# Nanobody design against Brevibacillus brevis uracil-DNA glycosylase

This site asks a binder to cover a small nonpolar patch while satisfying the charged side chains around it. On uracil-DNA glycosylase from Brevibacillus brevis, a helical stretch near the N-terminus presents alanine, proline and valine beside exposed carboxylates, with an arginine nearby. Burying such charges costs hydration, which new polar contacts must repay.

Target sequence: MTTILQNDWAPVLADEFEKPYYVKLRQTLKEEYQTQTIYPDMFHIFTALHLTEYQNAKVVILGQDPYHGPGQAHGLSFSVKPGIKPPPSLVNIYKELKSDVGFEIPQHGYLNHWAKQGVMMLNTVLTVRRGTPNSHKDIGWETFTDRIIHLLNDRETPLVFILWGKHAQEKAAFIDRNKHFVIASPHPSPFSANRGFFGSRPFSRTNEFLRSRGLQEIDWQLPMQVEEE

Starting nanobody: EVQLLESGGGEVQPGGSLRLSCAASGFTISSVSMHWYRQAPGKQREWVSTITRLGFIFYAESVKGRFTISRDNAKNTLYLQMSSLRAEDTAVYYCARQDGGNTGAFVWGQGTLVTVKP

A model of the two together, with the target as the first chain:
Amino acid sequence: MTTILQNDWAPVLADEFEKPYYVKLRQTLKEEYQTQTIYPDMFHIFTALHLTEYQNAKVVILGQDPYHGPGQAHGLSFSVKPGIKPPPSLVNIYKELKSDVGFEIPQHGYLNHWAKQGVMMLNTVLTVRRGTPNSHKDIGWETFTDRIIHLLNDRETPLVFILWGKHAQEKAAFIDRNKHFVIASPHPSPFSANRGFFGSRPFSRTNEFLRSRGLQEIDWQLPMQVEEE
Amino acid sequence: EVQLLESGGGEVQPGGSLRLSCAASGFTISSVSMHWYRQAPGKQREWVSTITRLGFIFYAESVKGRFTISRDNAKNTLYLQMSSLRAEDTAVYYCARQDGGNTGAFVWGQGTLVTVKP
């Protein structure tokens, strides 16, 4: 079960797909997709890589694992398919966007517009069983996504890493803070957002950094109407 | 010392074909993944195709169906067969491998120029 990469992630990940741990991961995933209900759909596992090319990535946002409810996950962290209401963490992200950059809140949680502009929205675990969060923890995804983050760290062009909560900050603790701009805050979940996520202004601070480096800023505004692509 | 030497570039009419070669020395090309990249004037270097150690093949969307990557392990040589060439394929073509570290850095050849005439 190897998704075909058709962009510049292919050469930098080519050797990773042939390592013994990944071969075992692929076999485990084949069995899981045959015997369980797994999200996202197998053709969407690598949506983050497909939408945000290696050399065009400007911003990294890390999530944990995909949403485990029907119809939700499509391969971008925090994003849900059209027709699904924004989950609680995304509601809080939208509130901060409004206060930070005057964002007009849409009725959807489909974040493809950000990914196409270079916002790498990557979960550290890329699949999940229906109804069972963290069910694919420790099957090899963390090693694979560590490699992706390491490759982003090695980019000559600096990136913005937005690291929400302890898990993301620990996952990316090795990032070269002299080269890259790191924005760390509590997670936008309802359990932690009032402890410093609100007021952290990650979206305007991202654009201030990009502008200072002569890079195109992110248009954080989402279209009001979207269809699945 | 790892060395990569491209050849086979030249001028061609639209719709034409060329075969690029990359002679490798200092390593065995079947022991690593090998890549083709290209760079048009004023643009960033762009990935074209990859053949992995185990022989799996990937293509950029813009060249899929027109370009074919292959290798000859006995000659330690990588190839790119290009067909149905278009003006936008004009570029210096490079072969590459990763430099053996756990980084995104590559070892590059000097390149071979492909010009597709209008």
């Amino acid at each position: 079960m190897t998704t075909i990469l058709q962009n510049d992630w292919a050469p930098v990940l080519a050797d990773e797909f042939e390592k013994p741990y990944y071969v075992k991961l692929r076999q485990t995933l084949k069995e899981e997709y045959q015997t369980q209900t797994i999200y996202p759909d197998m053709f969407h596992i690598f949506t983050a890589l497909h939408l945000t090319e290696y050399q065009n990535a400007k911003v990294v946002i890390l999530g944990q694992d995909p949403y485990h409810g029907p119809g939700q996950a499509h391969g971008l962290s925090f994003s849900v398919k059209p027709g699904i209401k924004p989950p609680p963490s995304l509601v809080n992200i939208y509130k901060e966007l409004k206060s930070d950059v005057g964002f007009e809140i849409p009725q959807h949680g489909y974040l493809n517009h950000w990914a196409k502009q270079g916002v790498m929205m990557l979960n550290t675990v890329l699949t999940v069983r229906r109804g069972t969060p963290n069910s694919h923890k420790d099957i090899g995804w963390e090693t694979f996504t560590d490699r992706i983050i390491h490759l982003l760290n090695d980019r000559e062009t600096p990136l913005v890493f937005i690291l929400w909560g302890k898990h993301a900050q620990e996952k990316a603790a090795f990032i070269d803070r002299n080269k890259h701009f790191v924005i760390a805050s509590p997670h936008p979940s309802p359990f932690s957002a009032n402890r410093g996520f609100f007021g952290s202004r990650p979206f305007s601070r991202t654009n201030e950094f990009l502008r200072s480096r002569g890079l195109q800023e992110i248009d954080w505004q989402l279209p009001m109407q979207v269809e699945e692509e | 010392e790892v060395q990569l030497l491209e050849s086979g570039g030249g001028e061609v009419q639209p719709g034409g074909s060329l075969r690029l070669s990359c002679a490798a020395s200092g390593f065995t090309i079947s022991s690593v993944s090998m890549h083709w990249y290209r760079q048009a004037p004023g643009k960033q270097r762009e990935w074209v195709s990859t053949i992995t150690r185990l022989g799996f093949i990937f293509y950029a969307e813009s060249v899929k169906g027109r370009f074919t990557i292959s290798r000859d392990n006995a000659k330690n040589t990588l190839y790119l067969q290009m067909s149905s060439l278009r003006a936008e394929d004009t570029a210096v073509y490079y072969c590459a491998r990763q430099d053996g570290g756990n980084t995104g850095a590559f070892v590059w050849g000097q390149g071979t120029l492909v010009t597709v005439k209008p």

All interfaces here are modelled, and all effects on binding are predicted from them rather than measured. Numbering runs sequentially along each chain and follows no antibody scheme.

At the start, binder H35, Y37, W47 and F106 surround target P11, and binder F58 rests on target A10. Binder S33 hydrogen-bonds to target D15, as T52 and the L54 backbone do to target E18. Backbone hydrogen bonds also join binder E61 to target Q6, and binder N102 and T103 to target R147. Each candidate carries substitutions in the nanobody and is compared with the parent sequence, the best design up to that point.

## 1. T103E

T103E, in CDR3, is predicted to impair binding severely. The glutamate trades threonine's backbone hydrogen bond to target R147 for packing and a salt bridge with that residue, but it also approaches target D154. Repulsion between the carboxylates may offset the new pairing. Binder N102 also loses its bond to R147, and binder F106 leaves target P11, despite gains elsewhere such as a salt bridge from binder R53 to target D15.

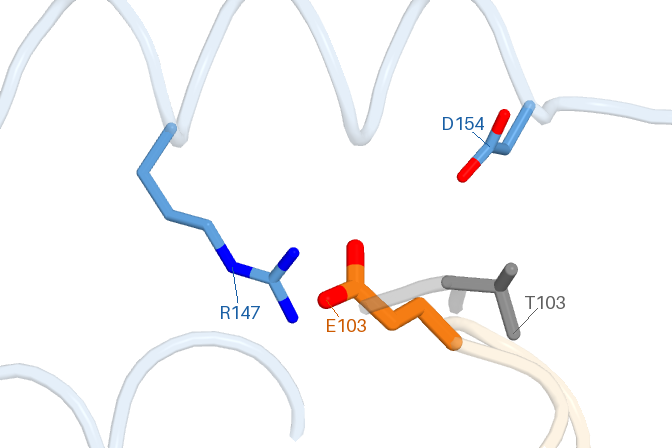
T103E beside target R147 and D154, with the old side chain gray, the new one orange and target residues blue. Each close-up shows one of several predicted models, with close polar atoms joined by dashes; only those that persist from model to model count as bonds in the text.

## 2. N102R

With N102R in CDR3, predicted affinity is essentially unchanged. Arginine keeps the backbone hydrogen bond to target R147, and binder G101 adds another. The new charge finds no acidic partner, which may explain the lack of benefit. The parent sequence stays.

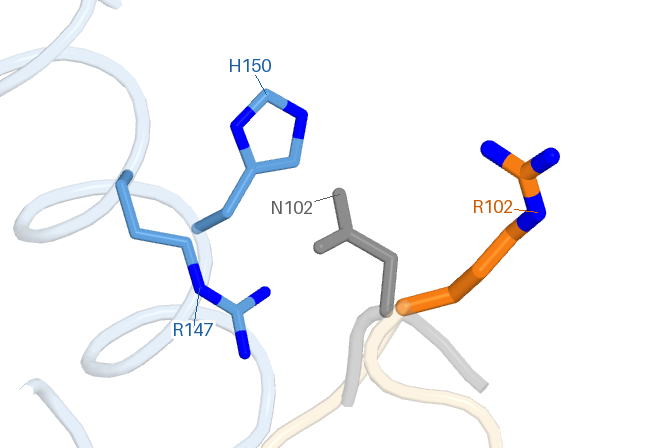
N102R with target R147 and H150.

## 3. T52R/N102H

The predicted effect of T52R/N102H, spanning CDR2 and CDR3, is strongly negative. The original residues bond to target E18 and R147 respectively, whereas this candidate cannot be placed reliably. Losing threonine's close fit against E18 is a plausible cause, but the two substitutions cannot be separated.

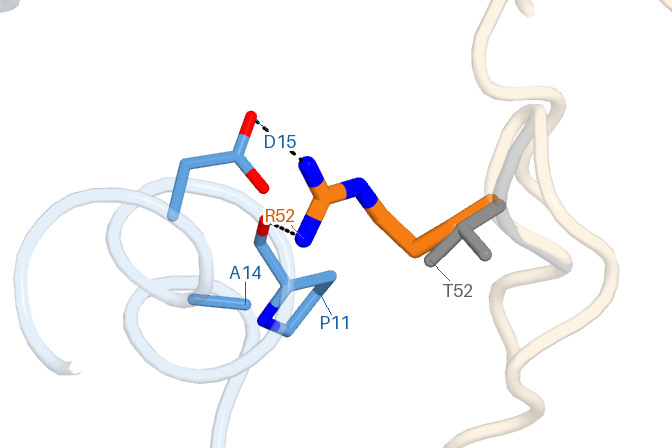
T52R with target P11, A14 and D15, the old binder overlaid on the new pose.

## 4. G55R

G55R, in CDR2, gives much lower predicted affinity. Glycine only grazes target E18, and arginine finds no lasting partner. The nanobody shifts: its Y37 moves from target P11 to D8 and Q55, and its S33 loses the bond to target D15. The loop may need glycine's small size or backbone freedom.

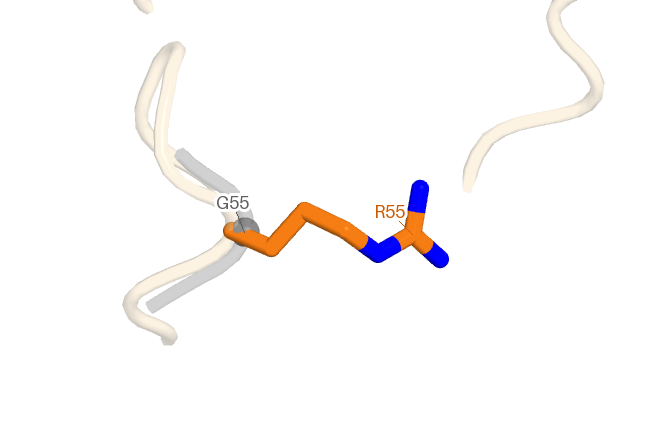
G55R with the old binder overlaid on the new pose and no target residue near enough to draw.

## 5. T50Q

The CDR2 substitution T50Q is predicted to impair binding greatly. Threonine lightly contacts target P11 and A14, and with glutamine the model settles on no dependable arrangement. A longer polar side chain probably fits poorly so near the nonpolar center of the site.

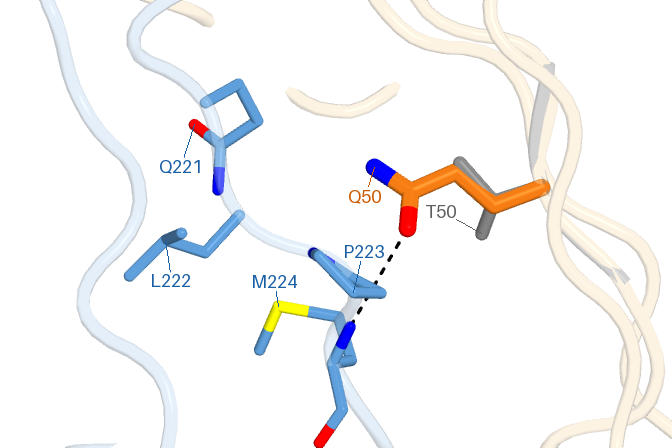
T50Q with target Q221, L222, P223 and M224, the old binder overlaid on the new pose.

## 6. L54I/T103E

Predicted affinity is lower for L54I/T103E. In CDR2, isoleucine still lies against target E18 but lacks leucine's backbone hydrogen bond. In CDR3, position 103 moves its backbone bond from target R147 to D154, again bringing two acids together. Binder Q44 and R45 gain bonds to target Q55, while binder E61 loses target Q6. The setback is smaller than with T103E alone, for reasons the contacts leave unclear.

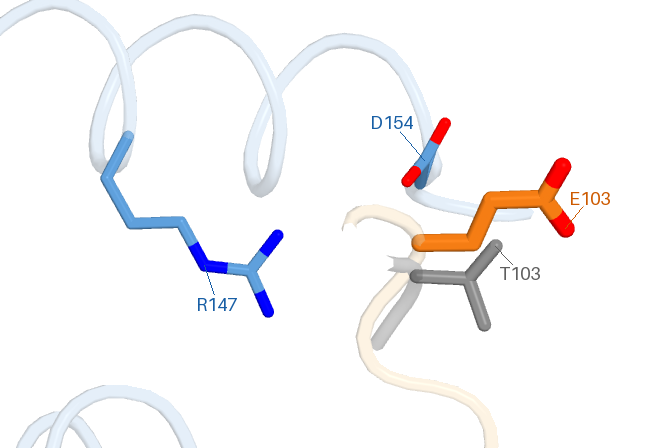
T103E with target R147 and D154.

## 7. T52I/Q98L

T52I/Q98L has a large negative predicted effect, and no reliable binding geometry emerges. Isoleucine retains threonine's branching but lacks a hydroxyl to offer target E18. In CDR3, leucine replaces a glutamine lying loosely among target P11, V12, D15 and R147. Both substitutions remove polar groups beside target charges, so either could be responsible.

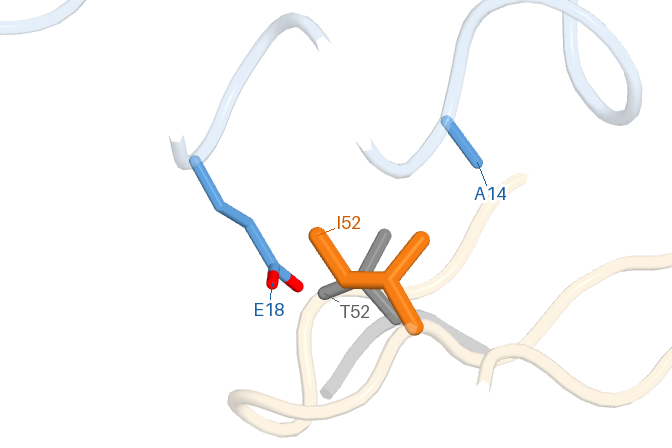
T52I with target A14 and E18.

## 8. S33R/T52E/F58K

Combining S33R/T52E/F58K across CDR1 and CDR2 lowers predicted affinity sharply. The replaced residues contact target D15, E18 and A10 respectively, and the new placement is too uncertain to interpret. Added bulk near D15, an acid facing E18 and a charge over nonpolar A10 are all possible liabilities.

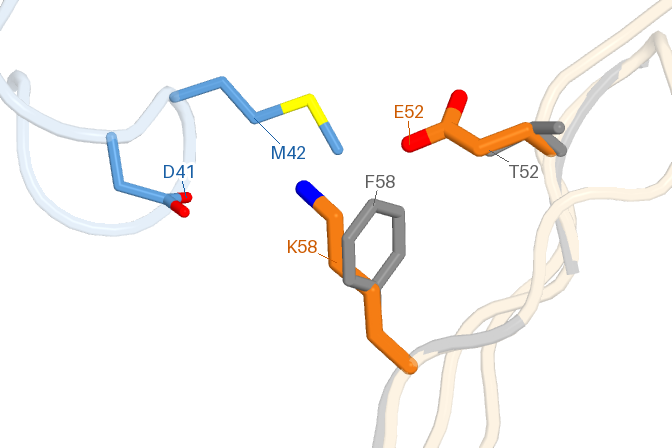
F58K and T52E with target D41 and M42, the old binder overlaid on the new pose.

## 9. I57T/G101K/T103F

I57T/G101K/T103F is predicted to impair binding. CDR2 position 57 has no consistent target contact before or after. In CDR3, lysine replaces an unengaged glycine and meets target M1 and F43. Phenylalanine, in place of the threonine bonded to target R147, makes a backbone bond to target Y22 and lies among L29, Y33, I45 and their neighbors. These contacts belong to a different pose, which apparently does not make up for the original one.

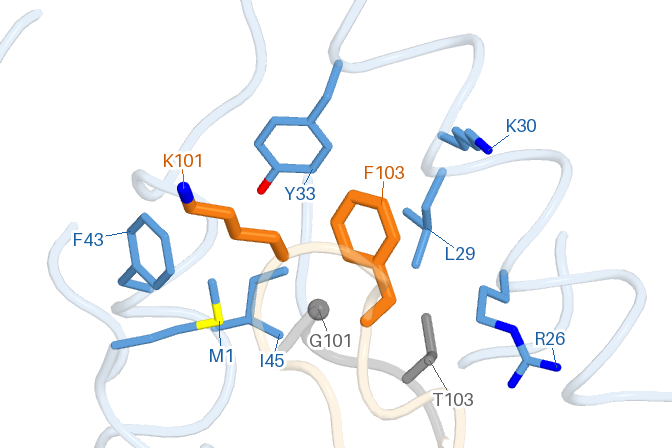
T103F and G101K with target M1, R26, L29, K30, Y33, F43 and I45, the old binder overlaid on the new pose.

## 10. S33R

For S33R alone, the predicted effect is strongly negative. Serine in CDR1 hydrogen-bonds to target D15, whereas arginine leaves the complex poorly defined. Although its charge complements aspartate, it is probably too long for the space. This substitution could suffice to explain candidate 8, though that does not clear the other two.

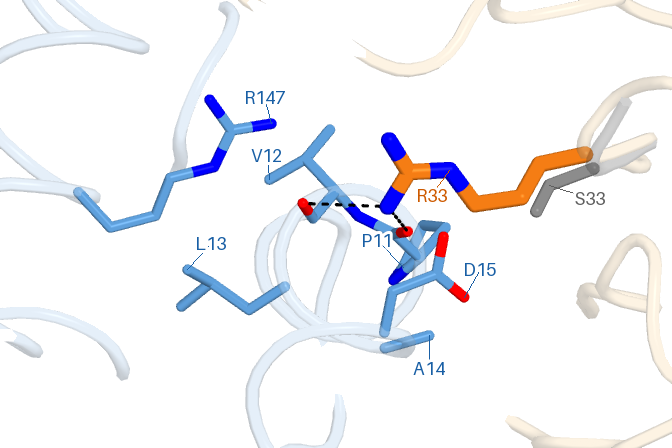
S33R with target P11 through D15 and R147, the old binder overlaid on the new pose.

## 11. T52R/R53W/F58W

Predicted affinity is far lower with T52R/R53W/F58W, all in CDR2. Position 52 leaves target E18 to contact A14 and form a salt bridge with D15. Position 53 loses its slight contact with E18, and position 58 moves from target A10 to P11 and A14. As the nanobody shifts, its S33, Y37 and W47 lose target D15, P11 and Q6 respectively. The larger side chains may displace the central contacts, but no single one can be blamed.

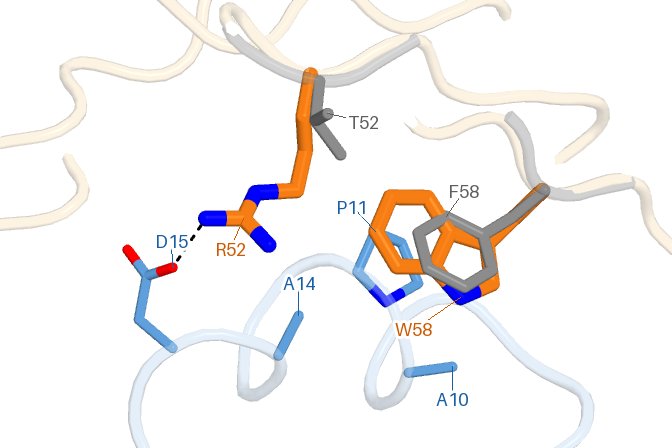
F58W and T52R with target A10, P11, A14 and D15, the old binder overlaid on the new pose.

## 12. Q98K/G104A/A105G

Q98K/G104A/A105G, all in CDR3, is predicted to improve binding greatly and becomes the parent sequence. The contacts do not explain the gain. Lysine replaces a loosely engaged glutamine and sits near target R147, a nominally repulsive pairing. Position 104 still only brushes target L151 and D154, now also Y54, and position 105 remains without a stable partner. Moving the glycine may favor a better loop shape, but credit belongs to the set.

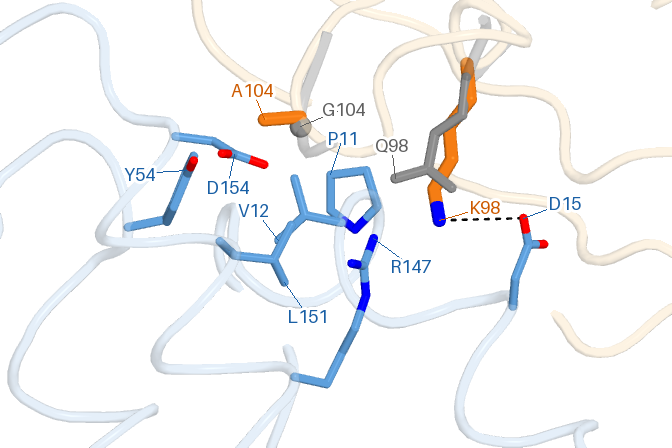
Q98K and G104A with target P11, V12, D15, Y54, R147, L151 and D154.

## 13. F56M

With F56M in CDR2, predicted affinity is higher, and the substitution is carried forward. Phenylalanine only skims target E18, whereas methionine settles against target F17, and binder T52 gains contact with target A14. A flexible nonpolar chain probably reaches this edge of the patch more easily than a rigid ring.

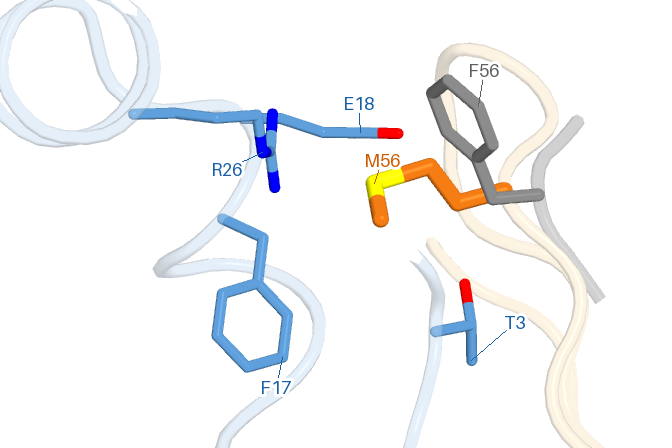
F56M with target T3, F17, E18 and R26.

## 14. N102R/T103P

The predicted effect of N102R/T103P in CDR3 is positive, and both substitutions are kept. In the current parent sequence, neither N102 nor T103 holds a persistent target contact. Arginine now forms salt bridges with target D154 and E156 and hydrogen-bonds to the D154 backbone. Proline rests against D154, and binder A104 gains a backbone bond to it.

Proline may stiffen the loop and direct arginine toward the acids. However, the neutral N102R of candidate 2 came before other CDR3 changes, so the difference cannot be assigned to proline alone.

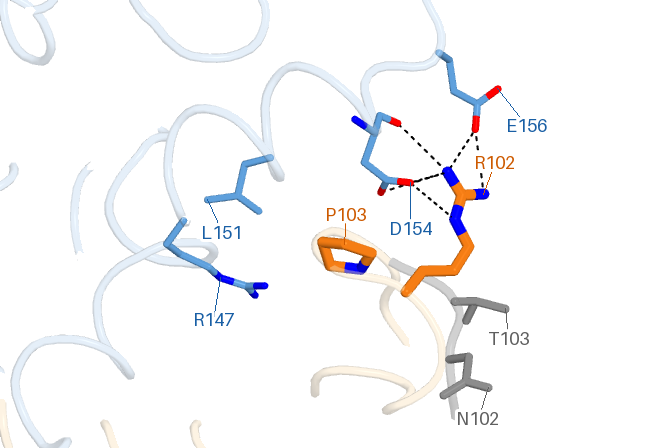
N102R and T103P with target R147, L151, D154 and E156, the old binder overlaid on the new pose.

## The resulting design

The best design is candidate 14, carrying F56M/Q98K/N102R/T103P/G104A/A105G. Its interface is modelled with confidence, and its predicted affinity is much higher than at the start.

Final sequence: EVQLLESGGGEVQPGGSLRLSCAASGFTISSVSMHWYRQAPGKQREWVSTITRLGMIFYAESVKGRFTISRDNAKNTLYLQMSSLRAEDTAVYYCARKDGGRPAGFVWGQGTLVTVKP

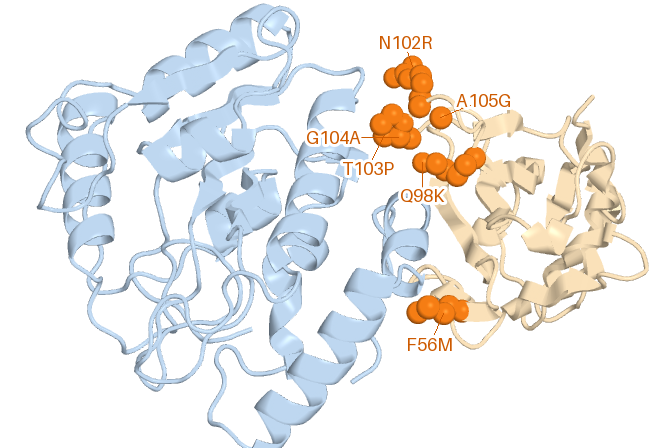
The whole final complex, with the target pale blue, the binder pale orange and side chains that differ from the start as orange spheres.

## What this target wants from a binder

The predictions favor an aromatic center, with binder H35, Y37, W47 and F106 around target P11. Binder F58 and a flexible methionine at 56 extend that cover to target F17, while the binder E61 backbone holds target Q6. Small hydroxyl residues at binder 33 and 52 suit target D15 and E18, supported by the L54 backbone.

In CDR3, the favored arrangement is K98, A104 and G105 as a set, together with R102 and P103 facing the acidic edge formed by target D154 and E156.

The predictions disfavor arginine at binder 33 or 55, glutamine at 50 and glutamate at 103. Every candidate replacing T52 also fares poorly, though always with other substitutions present. New salt bridges or packing bring no predicted benefit in candidates that give up the established contacts around target P11.